# A nanobody interface with a DUF86 domain-containing protein

The starting design is a 117-residue nanobody set against a largely helical surface of its target, a DUF86 domain-containing protein from Fusobacteriaceae. All structures and binding outcomes described here are computed, and none has been measured.

Target sequence: MSPNIANDLLYILSILESIGKLSEYTKGYSDAEEFFEVVNQMPFNASLSLLVNIGEASGKMSKELREKHVNIPWKTMKNFRNRVAYDYVNLNIFIISDVIKDKLPSILENLEDIVSVELNNKKFILEEYQDAYRQQVL

Starting nanobody: QVQLQESGGGLVQAGGSLRLSCKASGIISSINSMTWYRQAPGKERELVALITRTGITDTVDSVKGRFTISRDNVQNTVYLEMNNLKPEDTAVYYCNALEVRRGRRYWGQGTQVTVSS

Predicted starting complex, target first:
């Protein structure tokens, strides 16, 4: 197994976890302004941190994996970090809401497809995946 | 929490066709892919075909052009259309579901396919 492929699994799991948390935090809020104000902006600020993590993990993905799975918007995801960091003072809560509600669900499904394909092709090893999953989720 | 029920196996002459079904029930919303495996006597279980939630399919080289995997999302059923069957396709066929987030696989009981020459 290539070291880059083993790292890719961990980066994908980190992204999946971040998307899952974002979905949980925004569940039940249809209005971006309502979500922004809840609990002194704590869930909103946590959401920004999760978007940064998605961007960072996406940027660390191997070229091999990215070129094989071109249906994933790797460049757009990588830029989540820059969007949050650069635009913090002029943050547009509606753009953040659109990313979370409109873009991330499709990205999540496509990333899970990558894991399924690469597990069945034995590029990802199920035992290593299960060990990584327990460490990050439990 | 996920149960899989295979059906459609049986005895068929070489060159014949069968359609296997795998009906999924329970808490299936988190299932990312459904896969058919087969195991011949004395051999290891081997992958035959897969279909993902987004509709990506693949089949192993030895059955390409003869087997087709498909899905009915209303019935929560995955099918394996097996055409031009050969004696070497004789095996117990198992349906498998993969839940990526939990790293968990679910297996059906298996259905026997026997191809006579």
């Amino acid at each position: 197994m290539s070291p880059n492929i083993a790292n890719d699994l961990l980066y994908i799991l980190s992204i999946l976890e971040s998307i899952g948390k974002l979905s949980e935090y925004t569940k039940g809020y249809s209005d971006a302004e309502e979500f922004f104000e809840v609990v002194n902006q704590m869930p909103f600020n946590a959401s920004l941190s999760l978007l940064v993590n998605i961007g960072e993990a996406s940027g660390k993905m191997s070229k091999e994996l990215r070129e094989k799975h071109v249906n994933i918007p790797w460049k757009t995801m990588k830029n989540f970090r820059n969007r949050v960091a650069y635009d913090y003072v002029n943050l547009n809560i509606f753009i953040i809401s659109d990313v979370i509600k409109d873009k991330l669900p499709s990205i999540l499904e496509n990333l899970e497809d990558i894991v399924s394909v690469e597990l069945n092709n034995k590029k990802f090893i199920l035992e290593e995946y299960q060990d990584a999953y327990r460490q990050q989720v439990l | 929490q996920v149960q899989l029920q295979e059906s459609g196996g049986g005895l068929v002459q070489a060159g014949g066709s069968l359609r296997l079904s795998c009906k999924a029930s329970g808490i299936i919303s988190s299932i990312n892919s459904m896969t058919w495996y087969r195991q011949a006597p004395g051999k290891e279980r081997e992958l035959v075909a897969l279909i993902t939630r987004t509709g990506i399919t693949d089949t192993v080289d030895s059955v390409k052009g003869r087997f087709t995997i498909s899905r009915d999302n209303v019935q929560n059923t995955v099918y394996l259309e097996m055409n031009n069957l050969k004696p070497e396709d004789t095996a117990v066929y198992y349906c498998n579901a993969l839940e990526v987030r939990r790293g968990r696989r679910y297996w059906g009981q298996g259905t026997q396919v026997t191809v006579s020459s």

Numbering is sequential along each chain and follows no antibody scheme. In the binder's CDR1, Asn32 hydrogen-bonds to target Glu112, while Thr52 and Thr54 of CDR2 bond to target Asp113. Framework residues Tyr37 and Leu47 meet target Asn120. In CDR3, Leu98, Val100, Arg101 and Gly103 run along the target's Glu112, Val115, Ser116, Tyr129, Gln130 and Tyr133.

Each round makes substitutions in the binder and compares the result with the parent sequence, the best design up to that point.

## CDR1 and CDR2 opposite the target helix

The predicted consequence of p.Thr35His + p.Thr54His is weakened binding. In the parent, Thr35 only grazes target Asn120, whereas Thr54 rests on target Asp113 and hydrogen-bonds to it. The variant has no reliable pose. Bulky imidazole rings may fit poorly here, but neither substitution can be blamed alone, and both are dropped.

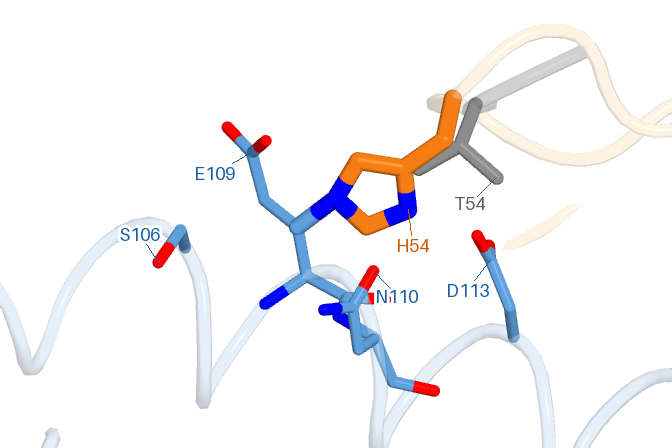
The p.Thr54His substitution near target Ser106, Glu109, Asn110 and Asp113, with the old side chain gray, the new one orange and target residues blue. These views use one predicted model apiece and draw its polar contacts as dashes; a bond that most other predictions lack is treated as absent in the text.

According to the structural model, p.Ser33Asn decreases binding. Ser33 lightly brushes target Ser116 and Asn120, and the larger amide may be hard to accommodate there. The variant's placement is too uncertain to confirm this, and serine stays.

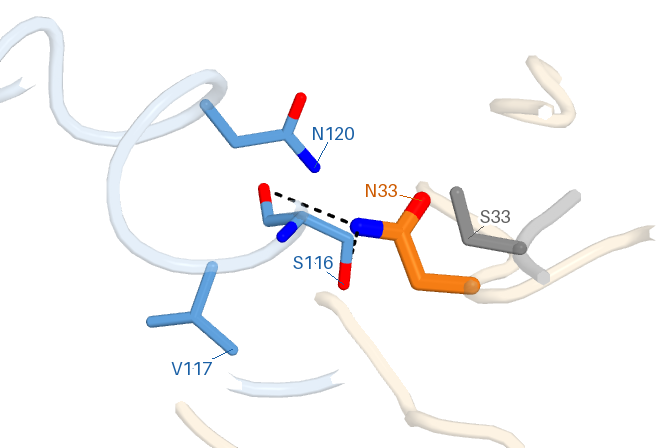
The p.Ser33Asn substitution with target Ser116, Val117 and Asn120.

The binder bearing p.Thr35Asp is expected to hold the target about as well as the parent sequence. A carboxylate replaces a threonine that scarcely reaches target Asn120. Without a dependable pose, the tie says little about how the charge is tolerated, and the parent is kept.

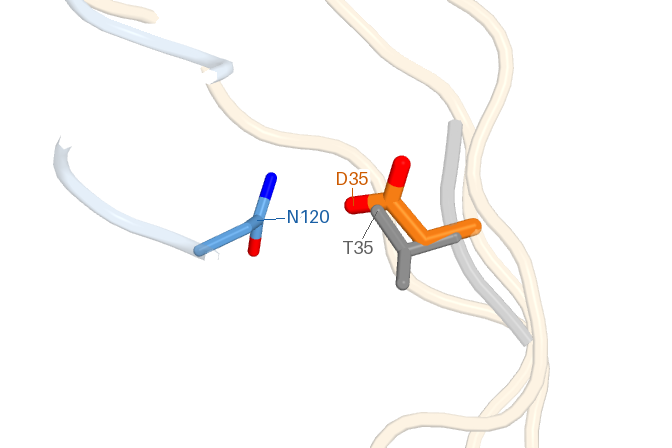
The p.Thr35Asp variant laid onto the parent's pose, beside target Asn120.

## CDR3 and the target's tyrosines

As for p.Gly103Pro, the binder is predicted to bind better. Gly103 offers only a backbone hydrogen bond to target Gln130, whereas the proline ring lies against the target's Tyr129, Gln130 and Tyr133. Binder Arg101 also settles against target Glu112, although Val100 loses its side-chain contact with target Tyr129. Proline pairs well with aromatic rings and restricts the backbone, so added contact and a stiffer loop may both contribute. Pro103 enters the parent sequence.

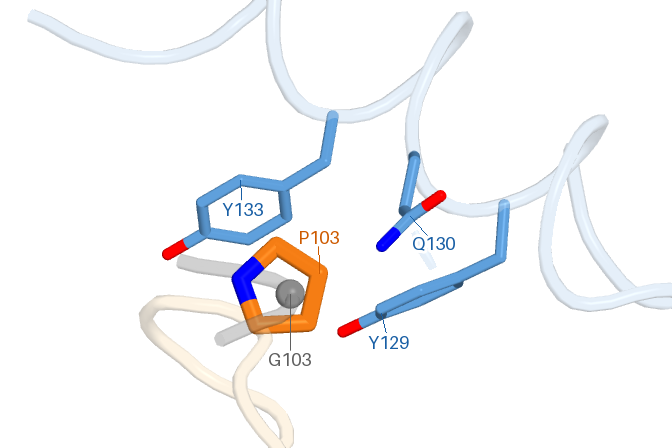
The p.Gly103Pro substitution with target Tyr129, Gln130 and Tyr133.

Judged against this parent, p.Val100Leu confers improved computed binding. Valine touches the target's Glu112, Val115 and Ser116. Leucine trades Ser116 for Tyr129 while keeping the backbone bond to that tyrosine, which suggests that the longer side chain better fills a partly hydrophobic site.

Elsewhere, binder Leu50, Ile56 and Arg105 gain contact with target Val117, Asp113 and Leu126, respectively. The backbone bond from Thr54 to target Asp113 and the packing of Arg101 on target Glu112 are lost. Leu100 is carried forward alongside Pro103.

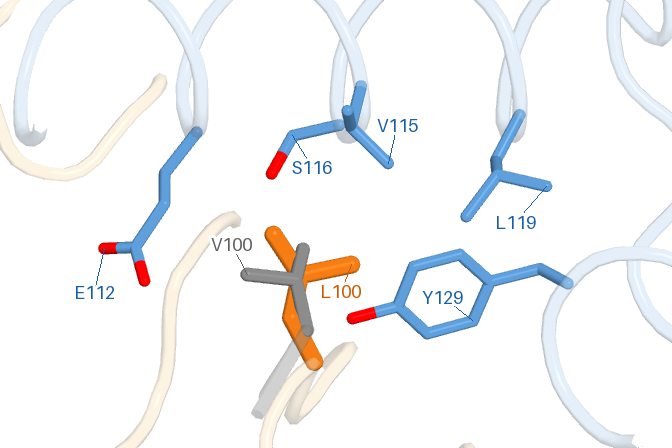
The p.Val100Leu substitution with target Glu112, Val115, Ser116, Leu119 and Tyr129.

## CDR1 and CDR2 from target Glu112 to Asn120

Our model estimates that p.Ile31Leu leaves binding essentially unchanged. Neither isomer makes lasting contact with the target, so moving the branch point plausibly matters little. Ile31 is retained.

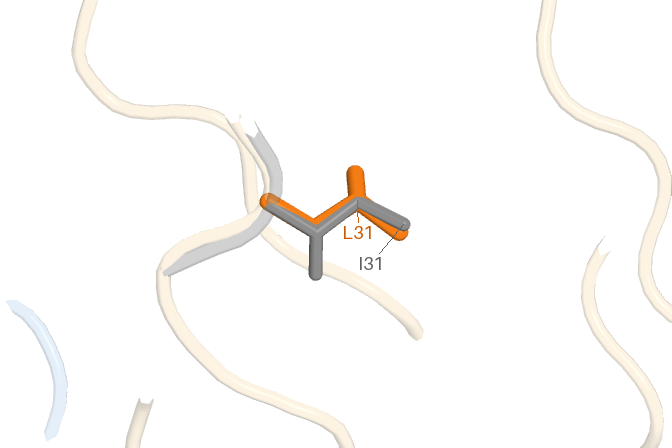
The p.Ile31Leu substitution, with no target residue close enough to be drawn.

The computed consequence of p.Asn32Tyr + p.Thr35Val is greatly weakened binding. Tyr32 preserves the hydrogen bond to target Glu112 and adds packing there. Thr35, which in the current parent both touches and hydrogen-bonds to target Asn120, becomes a valine that can only touch it. Binder Tyr37 also loses its bond to that asparagine, and Leu100 loses contact with target Val115. Either the missing hydroxyl or the bulky ring could be responsible, and the pair is discarded.

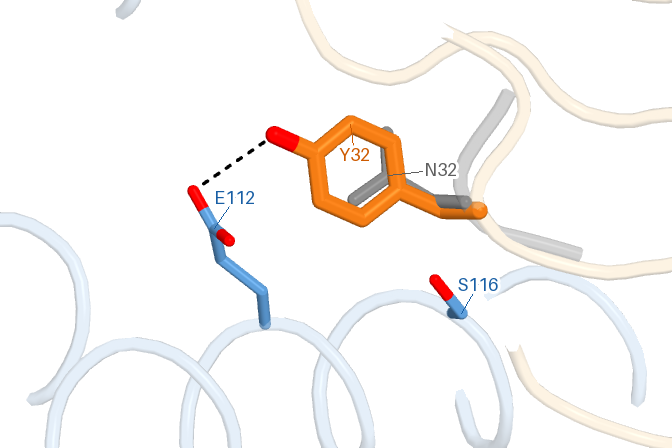
The p.Asn32Tyr substitution with target Glu112 and Ser116.

According to the structural model, p.Arg53Met reduces binding. Arg53 only skims target Asp113, and methionine makes no persistent contact, although binder Leu47 now reaches target Asn121. These contacts do not explain the decline. A positive charge may be useful near this acidic surface, and arginine stays.

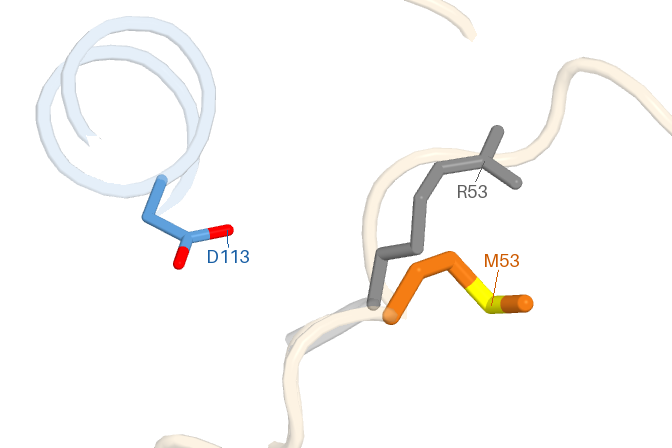
The p.Arg53Met substitution beside target Asp113.

The binder bearing p.Ser33Ile is predicted to hold the target less well than the parent sequence. In this parent, Ser33 hydrogen-bonds to target Asn120. Isoleucine cannot do so and leans on target Ser116 and Val117 instead. Binder Thr35 loses its packing on target Asn120, Tyr37 its bond to the same residue, and Leu50 its contact with target Val117. The new packing apparently fails to compensate, and the substitution is dropped.

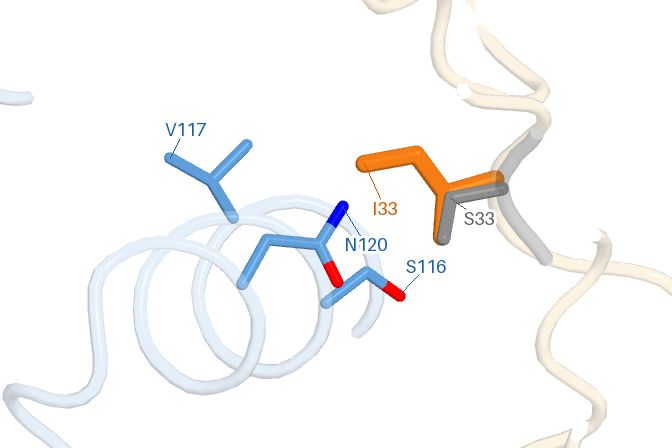
The p.Ser33Ile substitution with target Ser116, Val117 and Asn120.

As for p.Thr52Asn, modelled binding ends up much worse. Threonine both contacts target Asp113 and hydrogen-bonds to it, whereas asparagine keeps only the contact. Binder Ile56 slips off that aspartate, and Thr35 no longer packs against target Asn120. Polarity alone seems insufficient, probably because the short, branched threonine positions its donor in a way the amide cannot. Thr52 remains.

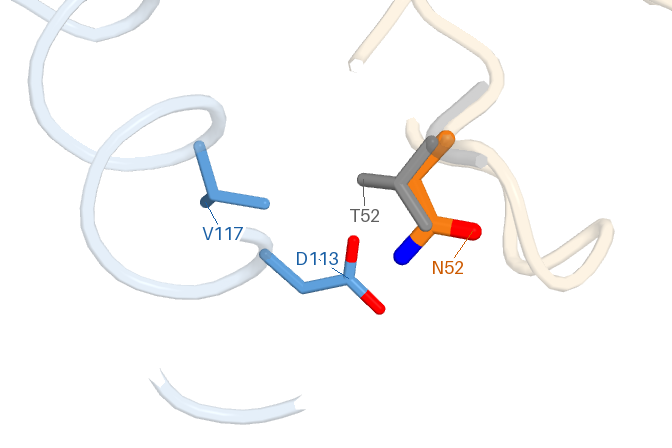
The p.Thr52Asn substitution with target Asp113 and Val117.

Judged against the present parent, which carries Leu100 and Pro103, p.Ser33Asn confers sharply diminished predicted binding. The amide gives up serine's bond to target Asn120, resting on target Ser116 and bonding to its backbone. Binder Leu50 gains contact with target Asn120, but Thr35 loses its packing there and Tyr37 its hydrogen bond, while Ile56 leaves target Asp113. A bond to a different partner appears to be a poor replacement, and the variant is set aside.

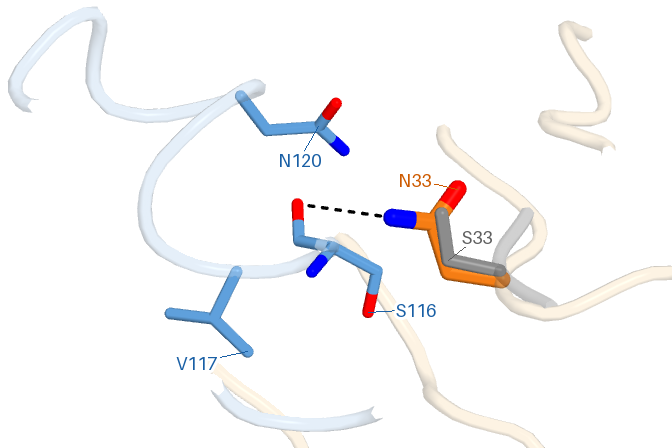
The p.Ser33Asn substitution in the current parent, with target Ser116, Val117 and Asn120.

Our model estimates that p.Ser33Gly greatly diminishes binding. With no side chain, position 33 loses the bond to target Asn120 and makes no stable contact. Binder Ile56 parts from target Asp113, and Arg105 loses a hydrogen bond to the backbone of target Leu119. Crowding therefore cannot be the whole explanation at this position, and the hydroxyl itself probably matters. Serine is kept.

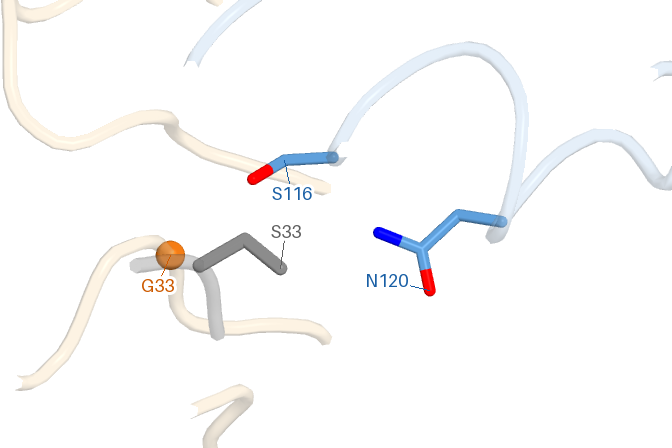
The p.Ser33Gly substitution with target Ser116 and Asn120.

The predicted consequence of p.Ser33Leu is weakened binding. Leucine lies against target Ser116 and Asn120 but cannot reproduce serine's hydrogen bond. Although binder Arg53 gains a salt bridge with target Glu112, Thr35 loses both its bond and its packing with target Asn120, and Leu50 leaves target Val117. As with isoleucine, nonpolar contact may soften the loss of the hydroxyl without making up for it. The parent stands.

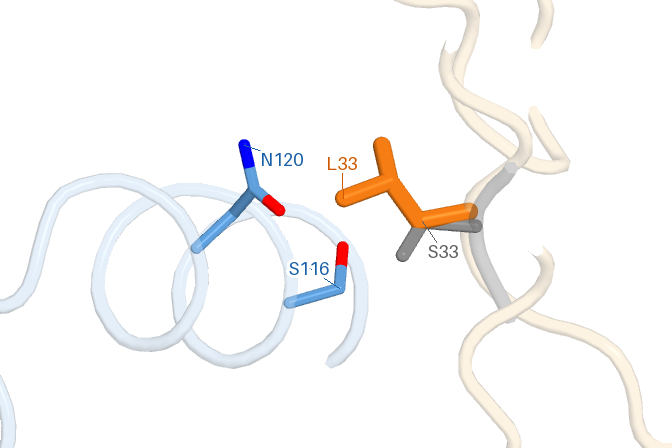
The p.Ser33Leu substitution with target Ser116 and Asn120.

## CDR3 and the far end of CDR2

According to the structural model, p.Leu100Gly decreases binding severely. The backbone bond to target Tyr129 survives, but the packing against the target's Glu112, Val115 and Tyr129 disappears. CDR1 also shifts: Asn32 loses its bond to target Glu112, Ser33 switches from target Asn120 to Ser116, and Thr35 stops packing on target Asn120. Binder Arg102 gains contact with target Tyr133. The order of leucine over valine, and of leucine far over glycine, suggests that filling this site anchors the loop. Leu100 stays.

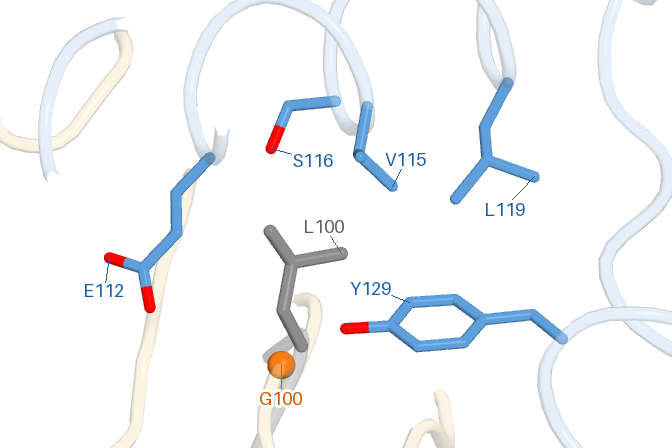
The p.Leu100Gly substitution with target Glu112, Val115, Ser116, Leu119 and Tyr129.

The binder bearing p.Asp58Glu + p.Leu98Ile is expected to hold the target better than the parent sequence. Asp58 hardly reaches target Asn121, whereas glutamate, one methylene longer, hydrogen-bonds to it and forms a salt bridge with target Lys68. Ile98 keeps leucine's contact with target Leu119 but not that with Ser116.

Binder Leu50 gains packing on target Asn120 and Thr54 recovers its backbone bond to target Asp113, while Arg105 leaves target Leu126. Glutamate's reach is an appealing explanation, but neither substitution is tested alone. Both are carried forward.

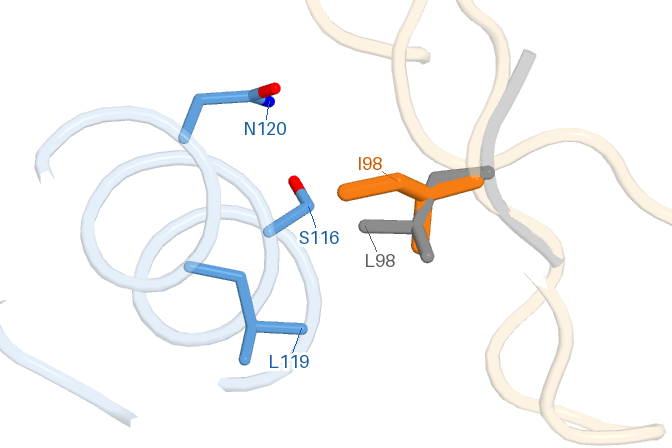
The p.Leu98Ile substitution with target Ser116, Leu119 and Asn120.

## What the target asks of a binder

The best design overall carries p.Asp58Glu + p.Leu98Ile + p.Val100Leu + p.Gly103Pro. Its interface is modelled with confidence, and its predicted binding is far better than that of the starting nanobody.

Final nanobody: QVQLQESGGGLVQAGGSLRLSCKASGIISSINSMTWYRQAPGKERELVALITRTGITETVDSVKGRFTISRDNVQNTVYLEMNNLKPEDTAVYYCNAIELRRPRRYWGQGTQVTVSS

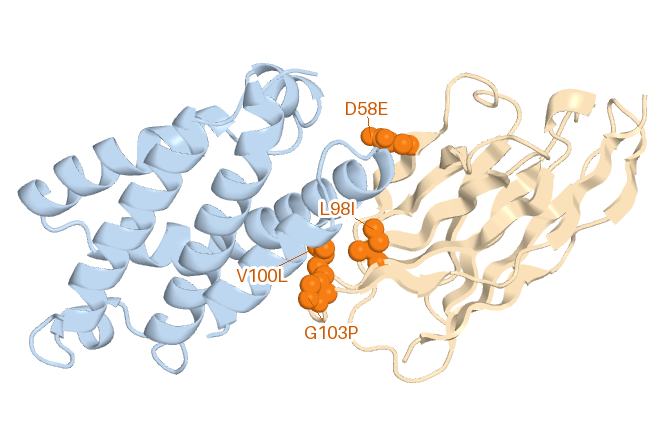
The final complex, with the target pale blue, the binder pale orange and side chains that differ from the start as orange spheres.

The predictions favor hydrogen-bonding side chains around two polar residues of the target. Its Asn120 is held by binder Ser33, Thr35, Tyr37 and Arg105, with Leu50 packed alongside, and its Asp113 by Thr52 and Thr54. In CDR3 they favor nonpolar shapes: leucine at position 100 against target Val115 and Tyr129, and proline at 103 against target Tyr129 and Tyr133. Glu58 facing target Lys68 and Asn121, and Ile98 on target Leu119, are supported only as a pair.

The same predictions argue against replacing the small hydroxyl side chain at binder position 33, putting an amide at 52, exchanging Arg53 for methionine, or stripping the side chain from position 100. Histidines at 35 and 54 together, and Tyr32 with Val35, are also disfavored. New contacts appear to be of little value when they come at the expense of the hydrogen bonds to target Asn120.